The surface that this antibody Fv covers on YtxJ, a bacterial redox-active protein of the bacillithiol system, is a patchwork of loops and helices. A short loop bearing leucine, threonine and cysteine runs into a helix, and around it lie part of another helix and loops that present histidines. All structures and binding effects described here are predictions, and none is an experimental finding.

Target sequence: MNKLQSVEDLAEALHESIERPILLFKHSLTCPISTRALNELQSYLEHADSRISYKLITVQTARGVSDEAASKLRLTHQSPQAILVRNGREVWSASHFDITASALAEAIRRAVG

Starting binder: VH: QVQLQESGPGLVAPSQSLSITCTVSGFSLTSYSVNWVRQPPGKGLEWLGMIVYFGDKVYNSALKSRLSISKDNSKSQVFLKMNSLHTDDTARYYCARSSQYGMDYWGQGTTVTVSS VL: DIVLTQSPASLSASVGETVTITCRASGNIDKQLAWYQQKQGKSPQLLVYYASFLADGVPSRFSGSGSGTQYSLKINSLQPDDFGSYYCQHSYETITFGGGTKLEIK

Backbone model:
């Protein structure tokens, strides 16, 4: 999973989403619910679909990136938050307890199928 | 069994540095984050900072300039260093594991006294 | 940083009574609040996470509630083993503990 550490990294990821879908995951280092959601994502990644790219935004170390993602995608910031992006636009998102391995698998399958 | 054990110097002079080691067992430092929390005598809990399972660190903003947290995953050890000690740094120092539920396991703590 | 203000700072109650401890945040913490119990001379123990979920092994007479900036811990049918100090703690972007509430049994 690739960390986005600058607004330039985010711009590259959004551009990549024209060619292949990307999953952005917003993680808070201090939030237990975000830790739970990251564990769900890691469980999904055991059998990750290789046709999409997986990107991490850590709120504490990349606040500017997190804010820019919310602005560019016109999506209220949440942490944890999973966002599936195609053509620079959000096509699916989930927050908090809605982030499960099964929800990720279903959303990704639809985006590549 | 999940366990955390703090080991520190006991007595330290003002202006010196504090080093405390948290030795953990029953879980991997690559799977869980560890927090440092202190409690001055008769006072409340104060969070100092944490080291996340994949290595990132977050510090209490008021103390950040004096703190350094690190770990050795292979030795199951987490380290706290605090510079420029004052007598107000006298406290019981805890390490605590974070899980998806919060700080679910704590060490017994080690008392550090800062005095001439 | 977001400050947590607990009230009351101390209280006394009889066995069997119901008590409520409050925790006010200086800004919205989105239910990212936990409660800890610390018995005299012991390490803290997690009671409640995400404002209202009970940690494993915690009796159902404990309950947490709240959202936004206002949170509370309720202890029904107070037992002698419940005396000690109670701390709220938020995890919204950083971590801060409240000042604590000392619960003494009459």

Numbering runs sequentially along each chain and follows no antibody scheme. Binder residues carry the prefix VH or VL, and unprefixed residues belong to the target.

At the start, VH V52, VH D56 and VH V58 rest against L29, while VH M50, VH V58, VL S91 and VL I95 surround T30. VL E93 forms a salt bridge with R63, and VL Y50 and VL F53 lie against F97. Each mutant is built from and compared with the reference, the best design up to that point.

## Mutant 1: VL D30S

VL D30, in CDR-L1, hydrogen-bonds to H96 and is shortened to serine. The predicted binding moves in neither direction. The serine only grazes Q78 and H96, so the aspartate's bond seems to contribute little, perhaps because water competes well for it. The starting design remains the reference.

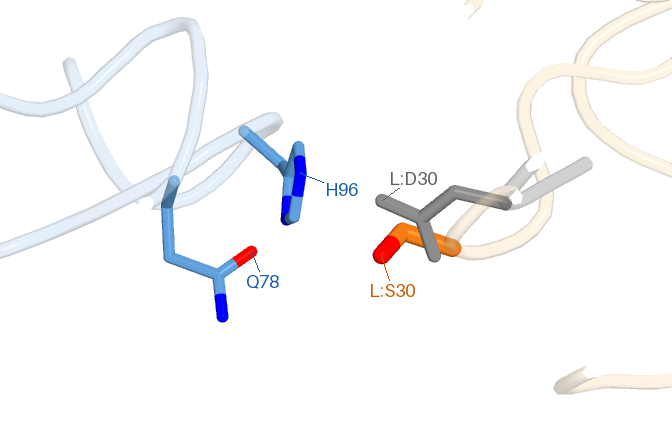
VL D30S beside Q78 and H96, with the old side chain in gray, the new one in orange and target residues in blue. Only one of the repeated predictions is pictured each time, with dashes for its possible hydrogen bonds; only those that persist from model to model count as bonds in the text.

## Mutant 2: VH G102S

Serine replaces VH G102, a CDR-H3 residue in marginal contact with P32. The substitution is a predicted loss for binding and is dropped. The mutant cannot be placed on the target with confidence, so the cause is uncertain. The position may lack room for a side chain, or need glycine's backbone freedom.

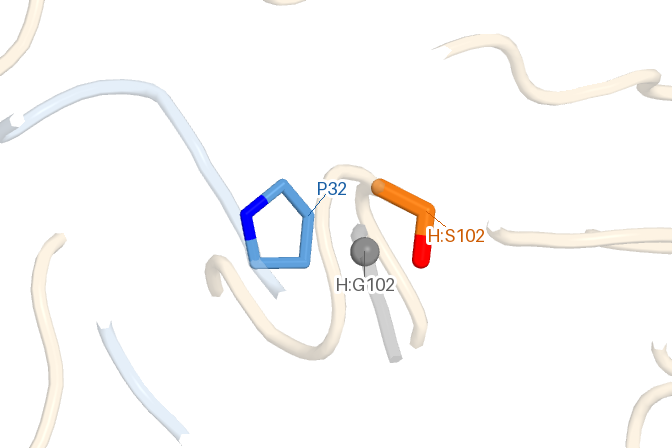
VH G102S near P32, with the mutant laid onto the pose of the reference.

## Mutant 3: VL S91R

VL S91, in CDR-L3, sits against T30 and makes a backbone hydrogen bond to it. Arginine here is computed to hurt binding, and the serine stays. No reliable binding geometry emerges, but a long, charged side chain is plausibly hard to fit so close to the target loop.

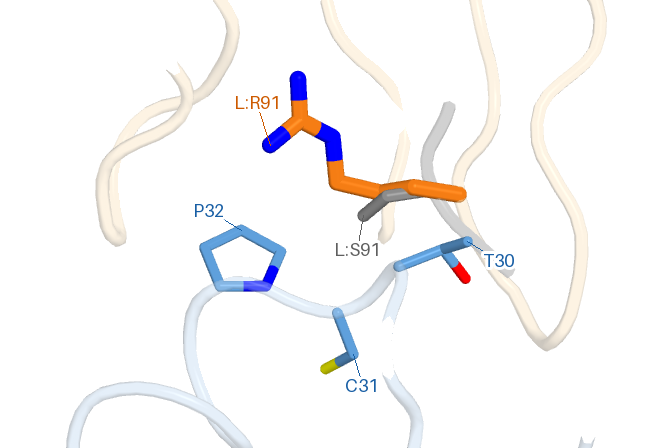
VL S91R with T30, C31 and P32.

## Mutant 4: VH S98T and VL T94G

VH S98, in CDR-H3, has no persistent target contact and becomes threonine, while VL T94, in CDR-L3, only brushes T30 and becomes glycine. The predicted verdict is improved binding, and this mutant becomes the reference.

VH T98 just reaches P32, and VL G94 makes a backbone hydrogen bond to T30. Its neighbor VL E93 trades a backbone bond to Q60 for one to T30, and gains a hydrogen bond to S79. Glycine may let CDR-L3 settle more closely on the target, although the effects of the two substitutions cannot be separated here.

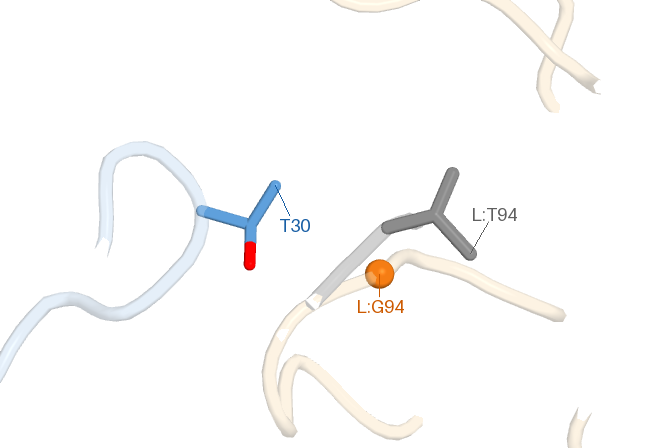
VL T94G beside T30.

## Mutant 5: VL E93D

VL E93 now touches V59, pairs with R63, and hydrogen-bonds to H77, S79 and, through backbone, T30. Aspartate keeps the charge on a chain one carbon shorter. This mutant is expected to bind more weakly than the reference and is set aside.

Only faint contact with T30 and R63 remains, and VL G94 loses its bond to T30, though VH F54 gains contact with H27. The polar network apparently depends on glutamate's reach.

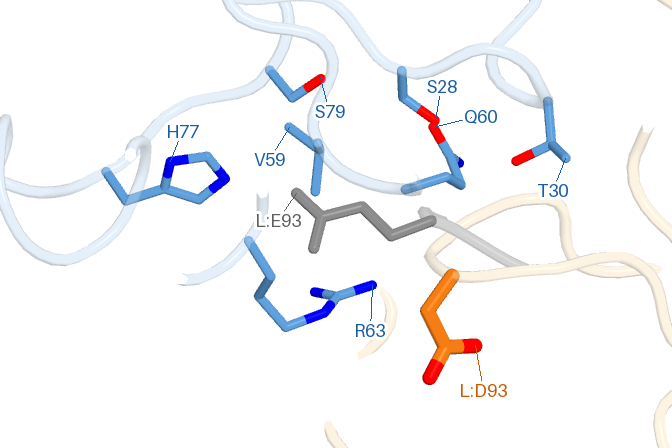
VL E93D among S28, T30, V59, Q60, R63, H77 and S79.

## Mutant 6: VH T98V

VH T98, at the edge of P32, becomes valine, which exchanges a hydroxyl for a methyl group. Modelled binding is impaired, so threonine is retained. Valine touches P32 just as lightly, and the target contacts do not explain the loss. The hydroxyl may help to shape CDR-H3 from within.

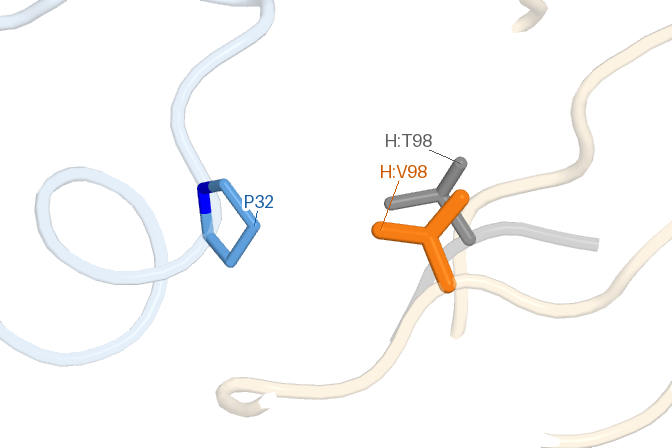
VH T98V near P32.

## Mutant 7: VH F54M

VH F54, in CDR-H2, leans on L29 in the current reference and is replaced by methionine. Predicted binding moves upward, and the substitution is carried forward. The methionine makes no lasting target contact, so the gain has no evident source. A flexible chain may simply be easier to accommodate here than a rigid ring.

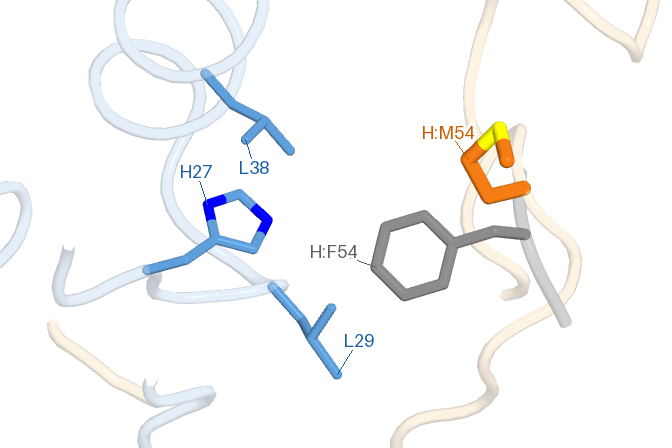
VH F54M with H27, L29 and L38.

## Mutant 8: VH M54G, VH V58L and VL Q32Y

Glycine replaces VH M54, which has no stable partner, and leucine replaces VH V58, which covers L29 and T30. In CDR-L1, tyrosine replaces VL Q32, which touches C31 and hydrogen-bonds to the S79 backbone. Together they are a large predicted loss for binding, and none is kept.

VH G54 stays disengaged, and VH L58 touches L29 and Q60 but leaves T30. VL Y32 preserves the glutamine's contacts, adds packing against I33 and H96, and hydrogen-bonds to H96. Extra contacts thus need not mean a better fit. Crowding by the larger residues or a loosened CDR-H2 could be responsible.

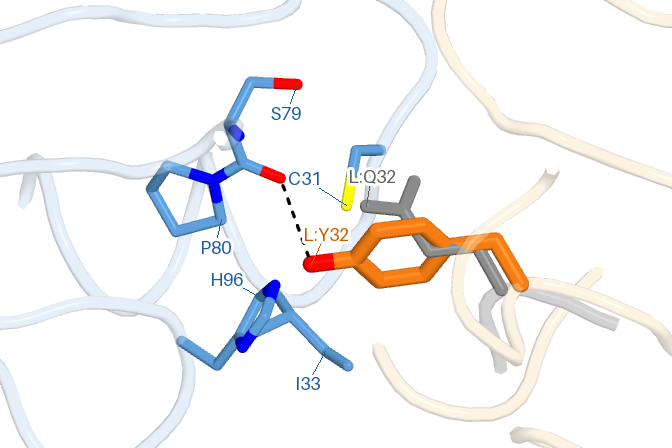
VL Q32Y with C31, I33, S79, P80 and H96.

## Mutant 9: VL G94Y

VL G94, with its backbone hydrogen bond to T30, becomes tyrosine. The substitution is computed to hurt binding severely, and glycine stays.

The tyrosine merely skims T30 and R63. VL E93 loses its bond to S79 and regains its backbone bond to Q60, while VH Q100 comes against R36. This partial return to the starting arrangement suggests that a side chain at VL 94 disturbs the seating of CDR-L3.

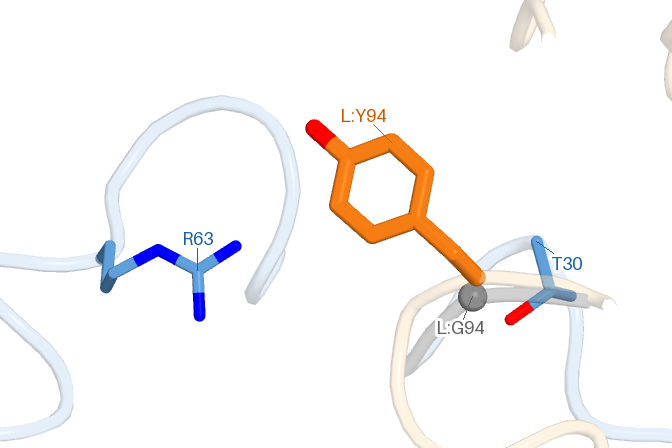
VL G94Y beside T30 and R63.

## Mutant 10: VH V58Q and VL G94Y

Glutamine replaces VH V58 over L29 and T30, and tyrosine again replaces the T30-bonded VL G94. The predicted verdict is much worse binding, and the reference stands. The modelled complex is too uncertain for contacts to be assigned. Since the tyrosine alone gives a large predicted loss, little can be concluded about the glutamine.

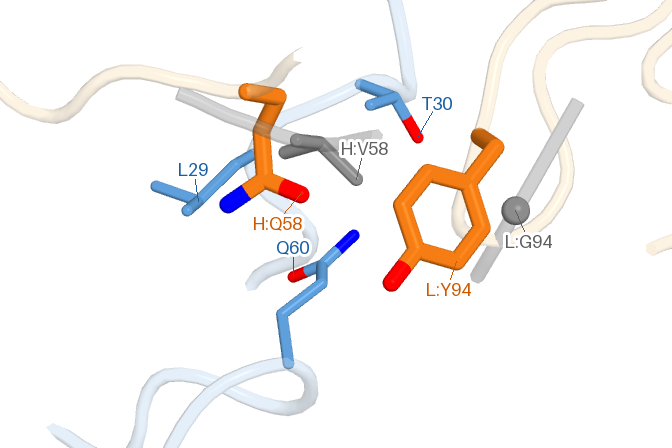
VH V58Q and VL G94Y with L29, T30 and Q60.

## Mutant 11: VL F53L

VL F53, in CDR-L2, makes only glancing contact with F97 in this reference and becomes leucine. The mutant is expected to bind about as strongly as the reference, which is retained. Leucine has no consistent target contact, implying that the aromatic contact is peripheral.

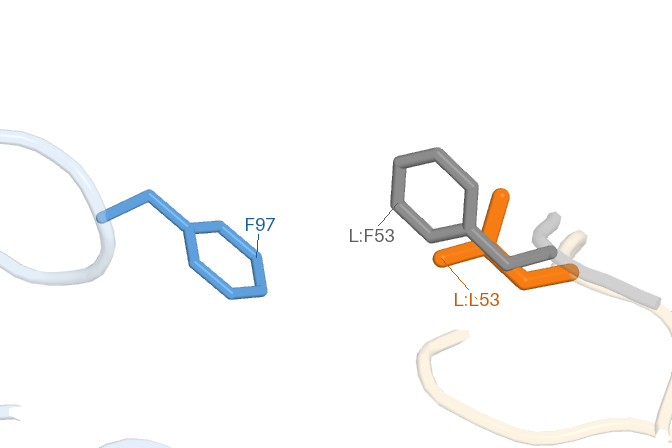
VL F53L near F97.

## Mutant 12: VH D56E, VH Y101T and VL D30S

VH D56, against L29 in CDR-H2, lengthens to glutamate. VH Y101, which grazes P32 from CDR-H3, becomes threonine, and VL D30, hydrogen-bonded to H96, again becomes serine. Modelled binding is greatly improved, and all three substitutions enter the reference.

VH E56 still rests on L29, VH T101 still grazes P32, and VL S30 lightly touches Q78 and H96. Elsewhere, VH Q100 gains packing against R36, and VL Y50 against P32. Removing the bulky VH Y101 might let nearby residues close in. The serine's earlier neutrality points toward the VH substitutions, but neither is tested alone.

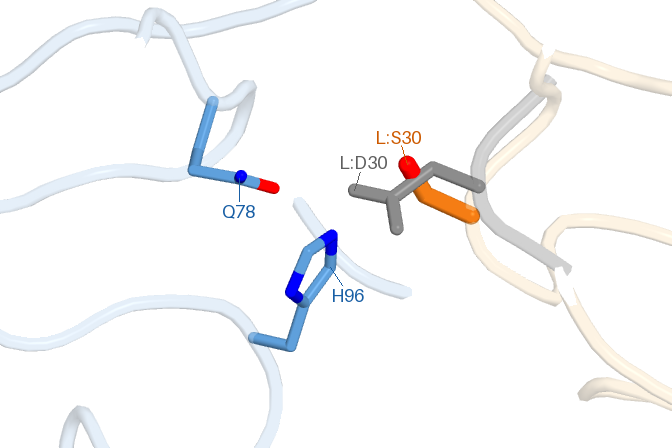
VL D30S with Q78 and H96.

## Mutant 13: VH V52T, VL S30D and VL F53K

Threonine replaces VH V52 against L29, aspartate replaces VL S30 at the fringe of Q78 and H96, and lysine replaces VL F53, now lying against F97. Predicted binding shows no clear shift, and the reference is unchanged.

The threonine and lysine keep their predecessors' partners, VL D30 rests on H96, and VL Y50 loses P32. These sites seem to tolerate polar groups, although opposing effects could be cancelling.

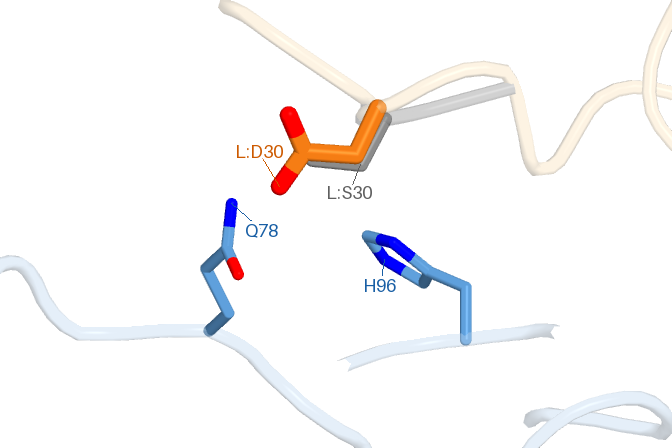
VL S30D with Q78 and H96.

## Mutant 14: VL S30Q

VL S30, which scarcely reaches Q78 and H96, is extended to glutamine. This is a predicted gain for binding, and the mutant becomes the reference.

The glutamine lies against Q78 and H96 and hydrogen-bonds to H96 and to the backbone of H77 and S79. VL Y50 exchanges contact with P32 for H96, and VL E93 packs closer to S79. A longer amide, able both to donate and to accept hydrogen bonds, probably reaches backbone groups that serine and aspartate cannot.

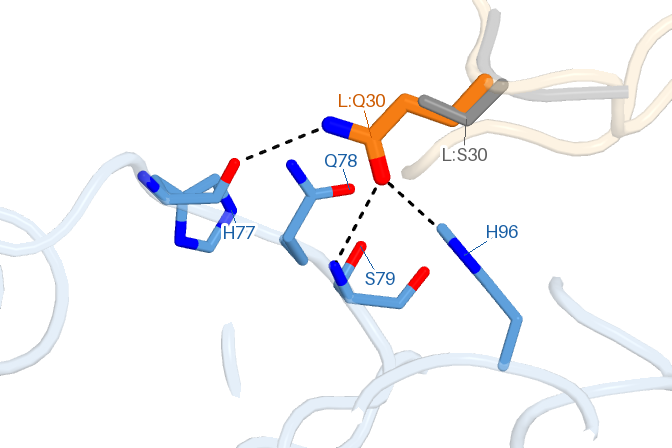
VL S30Q with H77, Q78, S79 and H96.

## Mutant 15: VH S99I and VL G94E

VH S99, which brushes P32 and T35 from CDR-H3, becomes isoleucine, and VL G94, bonded to T30, becomes glutamate. The pair is computed to hurt binding greatly and is discarded.

VH I99 meets T35, and VL E94 keeps the backbone bond to T30. VL E93 regains its backbone bond to Q60, as it does beside VL Y94, and VL Y50 loses H96. A side chain at VL 94 may again be straining the loop, though the isoleucine could also contribute.

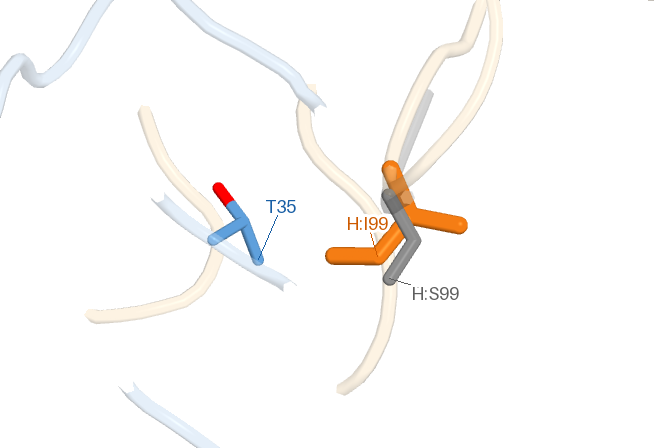
VH S99I beside T35.

## Mutant 16: VL S91Y

Tyrosine replaces VL S91, which holds a backbone hydrogen bond to T30. The predicted verdict is worse binding, and the serine is kept. The bond survives, and the ring adds contact with C31 and P32. Taken with the arginine mutant, this suggests that a large residue fits here only at a cost to its surroundings.

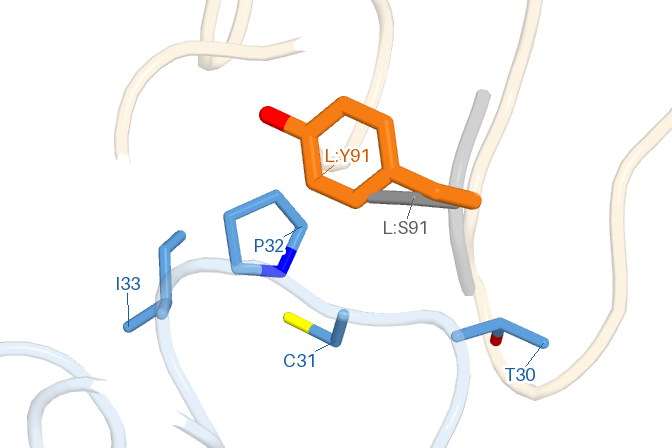
VL S91Y with T30, C31, P32 and I33.

## The final design and its interface

Mutant 14 is the best design overall. It is predicted to bind far better than the start, and its interface is modelled with confidence. Relative to the start it carries VH F54M, VH D56E, VH S98T, VH Y101T, VL D30Q and VL T94G.

Final binder: VH: QVQLQESGPGLVAPSQSLSITCTVSGFSLTSYSVNWVRQPPGKGLEWLGMIVYMGEKVYNSALKSRLSISKDNSKSQVFLKMNSLHTDDTARYYCARTSQTGMDYWGQGTTVTVSS VL: DIVLTQSPASLSASVGETVTITCRASGNIQKQLAWYQQKQGKSPQLLVYYASFLADGVPSRFSGSGSGTQYSLKINSLQPDDFGSYYCQHSYEGITFGGGTKLEIK

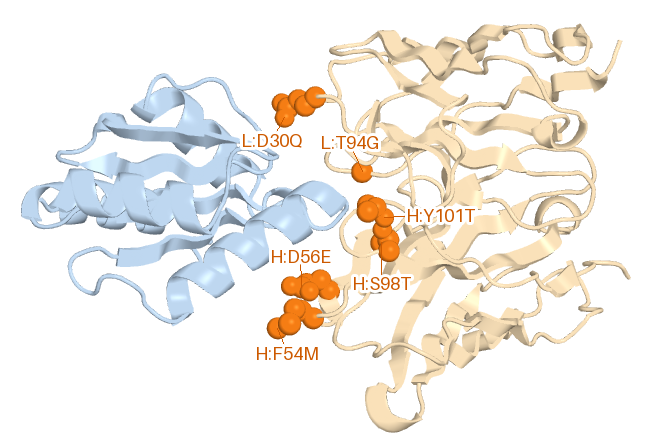
The whole final complex, with the target in pale blue, the binder in pale orange and the side chains that differ from the start as orange spheres.

The predictions favor a binder that encloses L29 and T30 with nonpolar side chains, here VH M50, VH V52, VH V58 and VL I95, while CDR-L3 holds T30 through backbone hydrogen bonds. That loop fares best with a small serine at VL 91 and glycine at VL 94. The polar surface nearby rewards reach: glutamate at VL 93 spans R63, H77 and S79, and glutamine at VL 30 links the H77 to S79 backbone with H96. VL Q32, VL Y50 and VH Q100 complete the cover, though none is tested alone.

At the margins, the predictions prefer methionine to phenylalanine at VH 54, threonine to valine at VH 98, and glycine to serine at VH 102. VH E56 and VH T101 are favored as part of a combination, and VL 53 appears permissive. The changes to avoid are bulk at VL 91 or VL 94 and a shorter acid at VL 93, and added contacts alone are no reason to expect tighter binding.